Side-chain changes in a minibinder for the acetolactate synthase small subunit

A phenylalanine at the tip of a helix marks one edge of this site on the bacterial acetolactate synthase small subunit. The structures and binding outcomes below all come from computer prediction, and none is measured.

Target: MSFIWIKSLKMNKIKEHYMSTTFSALVENKFWVLARISRLFSRHMFNIQSLSVAPTLDPNLSRMTIDVEEEPDRLQRMKIELSKVVNVVSVTICDKNEFVETEMVMVKINRTNPNFQSFLKEVERFQARVVYRHGDTEIFEFSGDSDAIQSFLDTSLAHEVEDIVRTGVVAMPKQETSAGVKK

Starting binder, 68 residues: MEKITPSMNIVPDPRGEEIVVLLRLTVNGKEYSSRERFPASEYENITEVFDIAVKSLEKLIEEVKKEQ

The predicted pose of the binder on its target:
Amino acid sequence: MSFIWIKSLKMNKIKEHYMSTTFSALVENKFWVLARISRLFSRHMFNIQSLSVAPTLDPNLSRMTIDVEEEPDRLQRMKIELSKVVNVVSVTICDKNEFVETEMVMVKINRTNPNFQSFLKEVERFQARVVYRHGDTEIFEFSGDSDAIQSFLDTSLAHEVEDIVRTGVVAMPKQETSAGVKK
Amino acid sequence: MEKITPSMNIVPDPRGEEIVVLLRLTVNGKEYSSRERFPASEYENITEVFDIAVKSLEKLIEEVKKEQ
């Protein structure tokens, strides 16, 4: 109970940028690599806040982006353990000042929703983009940093939208990776 | 020759009540996708959900191979 409660509290703090660190790992594009990594995370009980993995321009490689809340020495442990996995090509700990972090969300709302017109004003205020409009269904896309995303999500929930899809945080270094390595 | 291109997103829902898994799989140009929701009250953390998601992806790949 207390372990789960502590993890829930840390998940509630995912919104505070300085409390989390992003890892970027280049991995071979095979499902058993993901199985090995999931077992590694379970064994060490790393506190993952979000995860994304998608193919790169190289069809044999995928990039895994992991948002993690851990102390510095455990972050280094995670980097070392990930680097030991045979099919992990590289691992980078993303320095907060050296990386761009963003998330994308999509929100579905029906024109029959009583809050539809008021939500359209919010879509304009956030500068969200229309990505689908057919029949009674409209879907809007919004991208931004953690604070902007949370504000848009809170607004969407307050308007009782029909559905929400999130990507989770993704990160890209602004420069060469040398700035992402901490001593 | 099979070109299997998986992608995955694991993220808390806006209220923090669920962990949401989005899976996408492209096999030989054909796309398969799913969304699953895991109550935060029943699952300890995203790491546990990640393990489940990997197993679900494996099953999906096996099912798609049978169709090919």

That phenylalanine is target Phe31. The binder's helix lies along the target helix running from there to Ser42, while its first strand pairs with the backbone of target Leu51 and Val53. Each variant is made from the baseline, meaning the best design so far.

1. T47S+D51V alters the binder helix, where Thr47 rests against target Phe41 and Ser42 and Asp51 hydrogen-bonds to target Ser38. The pair is predicted to improve binding and becomes the baseline. Ser47 keeps the threonine's hydrogen bond to the target Phe46 backbone, and Val51 lies against Ser38. Removing a partly buried charge may help, though neither change is tested alone.

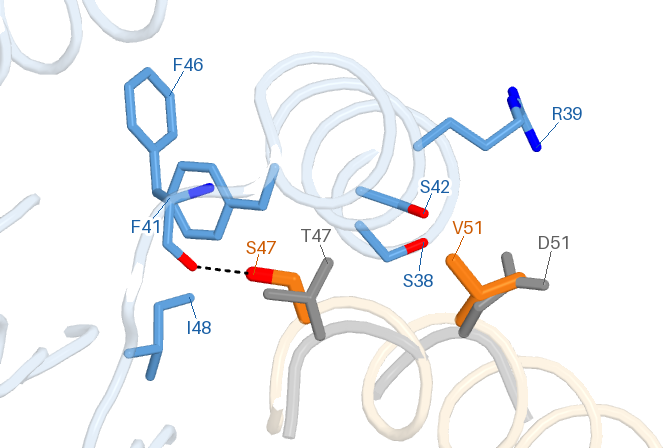
T47S+D51V near target Ser38, Phe41 and Phe46, with old side chains gray, new ones orange and target residues blue. Here and below, any dashes link polar atoms that lie close in one sampled model; the text goes by what most predictions agree on, which may be fewer bonds.

2. K3E+V51A+V54L replaces Lys3, which touches target Pro59, Val51 on target Ser38, and Val54 on target Leu34 and Ala35. Predicted binding is impaired. Leu54 reaches target Phe31, but Glu3 has no stable partner, Ala51 hardly reaches Ser38, and binder Ser47 loses its hydrogen bond. The helix may sit less snugly.

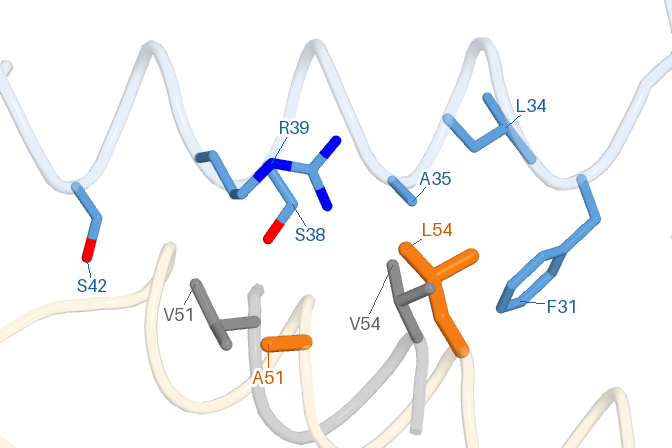
V54L and V51A beside target Phe31, Leu34 and Ser38.

3. N45T changes a binder loop residue that skims target Met45, Phe46 and Asn47. Predicted binding is essentially unchanged, so the baseline stays. Thr45 settles against Met45, apparently to little effect.

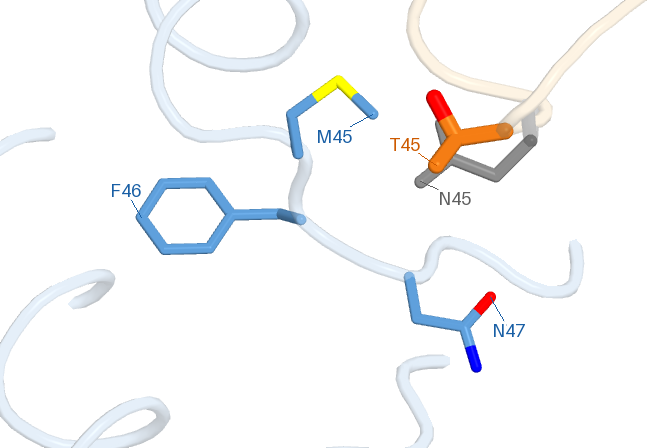
N45T beside target Met45, Phe46 and Asn47.

4. In P14G+I46V+I61V, the original Pro14 nestles among target Leu153, Leu157 and Ile164, Ile46 meets target Ile48 and Gln49, and Ile61 grazes target Phe31. The set is predicted to impair binding. Val46 keeps its partners, but Gly14 makes only faint contact and Val61 nothing lasting. Lost nonpolar surface and a looser loop are plausible causes.

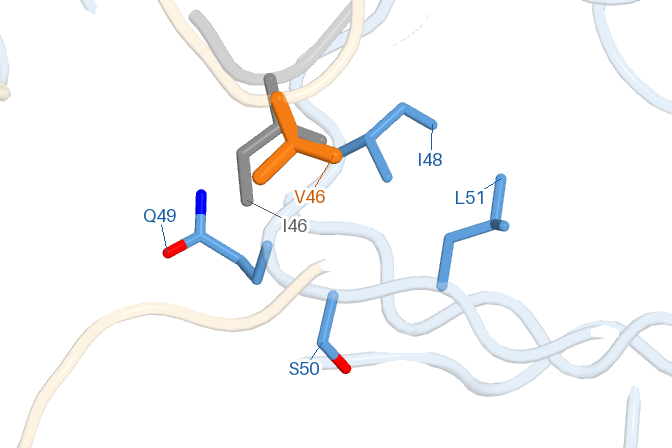
I46V beside target Ile48 and Gln49.

5. R37N+F50Y replaces Arg37, salt-bridged to target Asp163, and Phe50, seated among target Ile37, Ser38, Phe41 and Leu51. The prediction is impaired binding. Tyr50 keeps those neighbors, adds target Met64 and hydrogen-bonds to the target Leu34 backbone, while Asn37 loses the bridge. Either the missing charge pair or the cost of burying a hydroxyl could outweigh the gains.

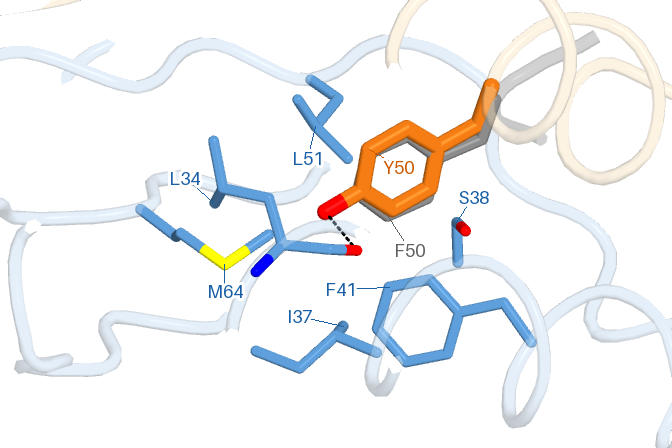
F50Y among target Leu34, Phe41, Leu51 and Met64.

6. M1G+N45T+I52L revisits Asn45, lightly touching the target loop around Met45, and changes two residues with no stable target contact. This is predicted to improve binding, and all three carry forward. Thr45 again meets Met45, while Gly1 and Leu52 stay off the interface. Since N45T alone is neutral, the contacts do not explain the gain.

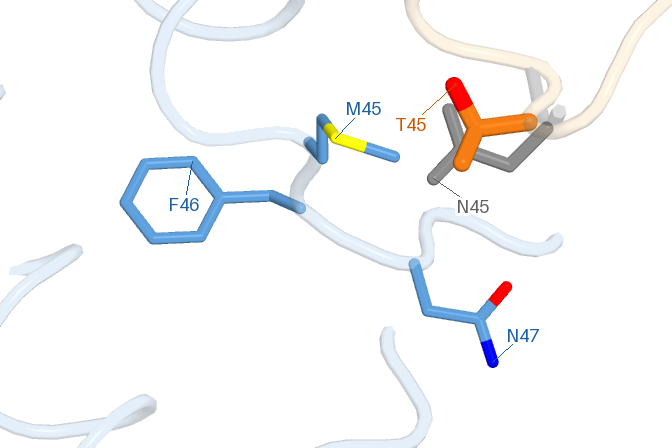
N45T with target Met45, Phe46 and Asn47.

7. E48P+F50H changes Glu48, which brushes target Ser42, and Phe50 in its pocket by target Phe41 and Leu51. Predicted binding is severely impaired, and no reliable bound arrangement emerges. Proline may distort the binder helix, and the more polar histidine may suit that greasy pocket poorly.

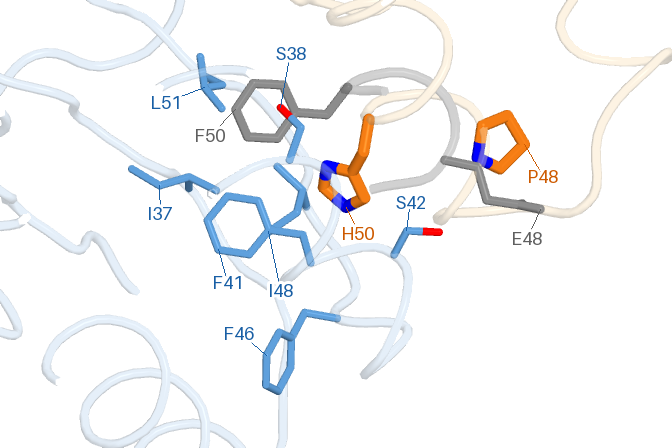
F50H and E48P near target Phe41, Ser42 and Leu51.

8. P14I+I46K swaps Pro14, on target Leu153, Leu157 and Ile164, and Ile46, on target Ile48 and Gln49. The variant is predicted to impair binding. Lys46 keeps both partners, Ile14 trades Leu153 for target Ser156, and binder Pro12 loses its backbone hydrogen bond to target Arg166. Proline at 14 may hold this loop in shape, although the lysine could also contribute.

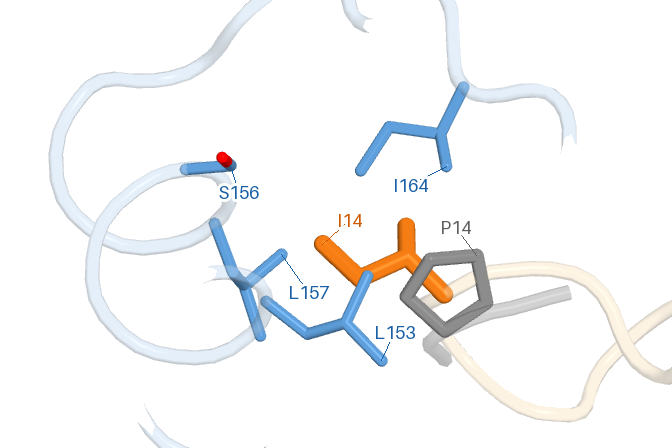
P14I among target Leu153, Ser156, Leu157 and Ile164.

9. N9D+R15Q+L22E alters Asn9, hydrogen-bonded to the target Thr167 backbone, Arg15 on target Leu157, and Leu22, just touching target Val165 and Arg166. Together they are predicted to impair binding greatly, leaving no trustworthy pose. Adding two acids and removing a positive charge may be unfavorable near target Asp163.

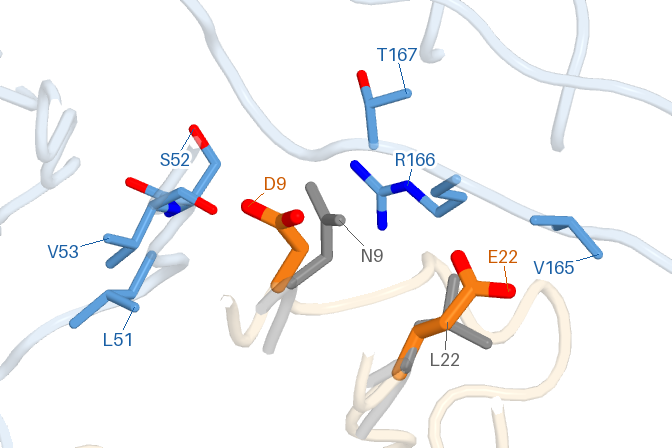
N9D and L22E near target Val165, Arg166 and Thr167, with the variant laid onto the earlier design's pose.

10. L22Y+I46K+V54Y replaces Leu22, at the edge of target Val165 and Arg166, Ile46 on target Ile48 and Gln49, and Val54 on target Phe31, Leu34 and Ala35. A large impairment of binding is predicted. Tyr22 meets Val165, but Lys46 makes little contact, and neither Tyr54 nor binder Glu58 rests on Phe31. Tyrosine may be too bulky between the helices.

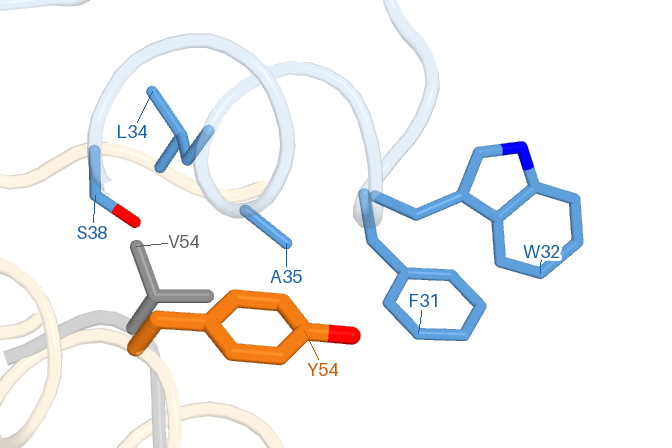
V54Y beside target Phe31, Leu34 and Ala35.

11. P6I+S47W changes Pro6, which skims target Asn29 and Val53 through Pro55, and Ser47, hydrogen-bonded to the target Phe46 backbone. Modelled binding is impaired. Ile6 reaches target Phe31 and Leu34, while Trp47 spreads over target Phe41, Ser42 and Met45. Losing the hydrogen bond, along with binder Thr45's contact with Met45, may cost more than the added surface repays.

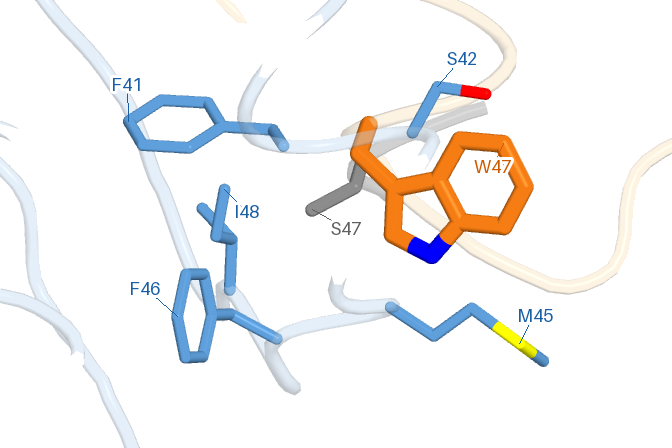
S47W beside target Phe41, Met45 and Phe46.

12. S7F changes a binder strand residue lying against target Ala54. It is predicted to impair binding. Phe7 still meets only Ala54, so the contacts offer no clear reason; the ring may be left mostly exposed.

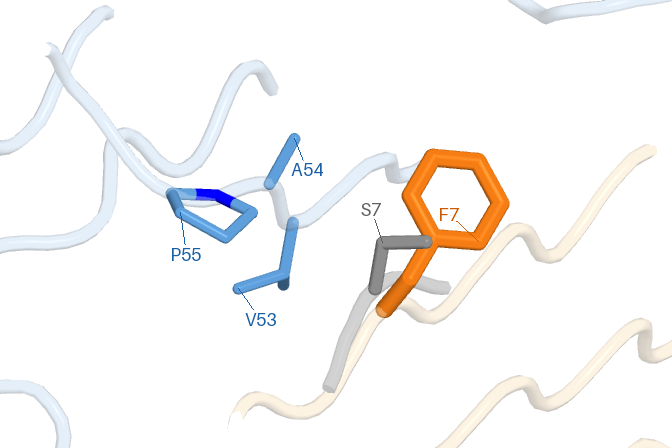
S7F beside target Val53, Ala54 and Pro55.

13. P6I alone replaces the proline that skims target Asn29 and the neighboring strand. Predicted binding improves, and Ile6 joins the baseline. It rests on target Phe31, probably covering the ring while suiting a strand better than proline does. This also points to S47W as the liability in variant 11.

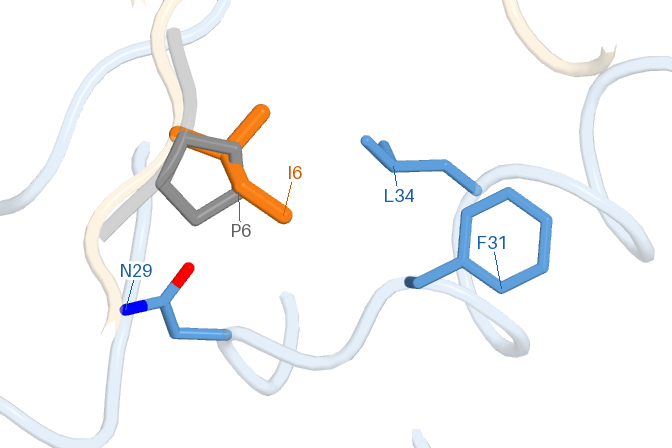
P6I beside target Asn29, Phe31 and Leu34.

14. I4Y+D13Q+L57I changes Ile4 and Asp13, which graze target Asn29 and Arg166 respectively, and Leu57 on target Phe31. The combination is predicted to impair binding. Tyr4 gains hydrogen bonds to Asn29 and the Phe31 backbone, and Gln13 to the target Ile164 backbone, but Ile57 nearly loses Phe31. Bonds that compete with water may not make up for that packing.

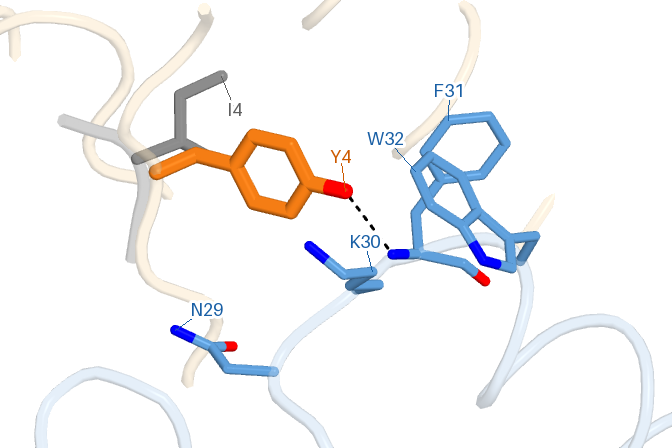
I4Y beside target Asn29, Lys30 and Phe31.

15. D13L+I46L replaces Asp13, in light contact with target Arg166, and Ile46, on target Ile48 and Gln49. Computed binding is impaired. Leu13 only brushes target Ile164, and Leu46 loses Gln49. Isoleucine's shape may matter, as may a loose attraction between Asp13 and Arg166, also absent from variant 14.

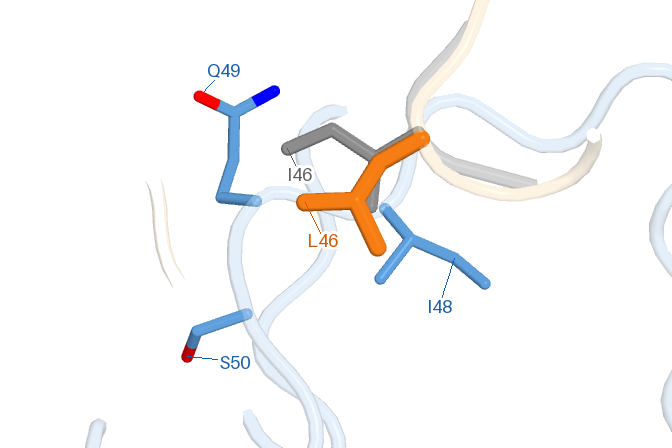
I46L beside target Ile48, Gln49 and Ser50.

16. I6M changes the isoleucine resting on target Phe31. Predicted binding stays about level, and the baseline keeps Ile6. Met6 holds Phe31 and adds target Asn29 and Lys30, suggesting that covering the ring is what counts.

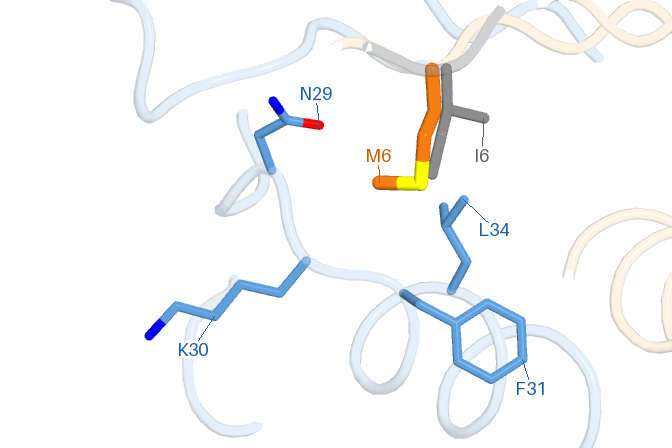
I6M beside target Asn29, Lys30 and Phe31.

17. I4S+S7W+V51Q alters Ile4, faintly touching target Asn29, Ser7, now only skimming the target strand around Ala54, and Val51 on target Ser38. This is predicted to impair binding sharply. The Ser4 backbone hydrogen-bonds to Asn29, Trp7 covers target Ala54 and Pro55, and Gln51 extends to target Ser42, yet binder Glu44 and Thr45 both leave target Met45. The larger side chains may shift the binder, but no single change is isolated.

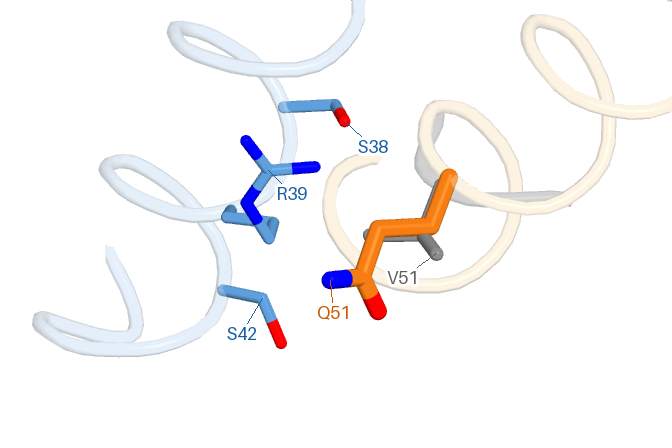
V51Q beside target Ser38, Arg39 and Ser42.

The best design overall is variant 13, carrying M1G+P6I+N45T+T47S+D51V+I52L. Its predicted binding is far better than the starting design's, and its interface is modelled with confidence.

Final binder: GEKITISMNIVPDPRGEEIVVLLRLTVNGKEYSSRERFPASEYETISEVFVLAVKSLEKLIEEVKKEQ

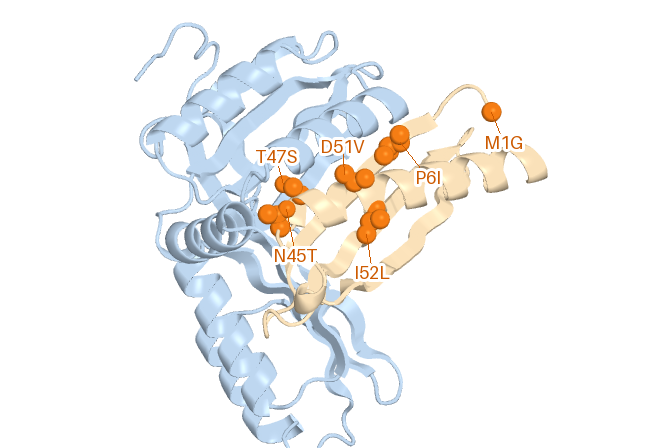
The whole final complex, with the target pale blue, the binder pale orange and side chains that differ from the start as orange spheres.

For this target, the predictions favor a paired strand beside a closely fitted, largely nonpolar helix face. Binder Met8 and Ile10 supply the backbone pairing, and Phe50 fills the pocket by target Phe41 and Leu51. The clearest single gain is a nonpolar side chain at binder position 6, isoleucine or about equally methionine, which joins Val54, Leu57, Glu58 and Ile61 around target Phe31.

Less certainly, because those changes come in groups, the predictions favor a small hydrogen-bonding residue at binder position 47, valines at 51 and 54, isoleucine at 46 and proline at 14. They also favor keeping binder Asn9 on target Thr167 and the arginines that bridge to target Asp163. They disfavor large aromatics at binder positions 7, 47 and 54, more polar rings at 50, proline at 48, and acids at 9 and 22. Extra contacts seldom help predicted binding when existing ones are lost along the way.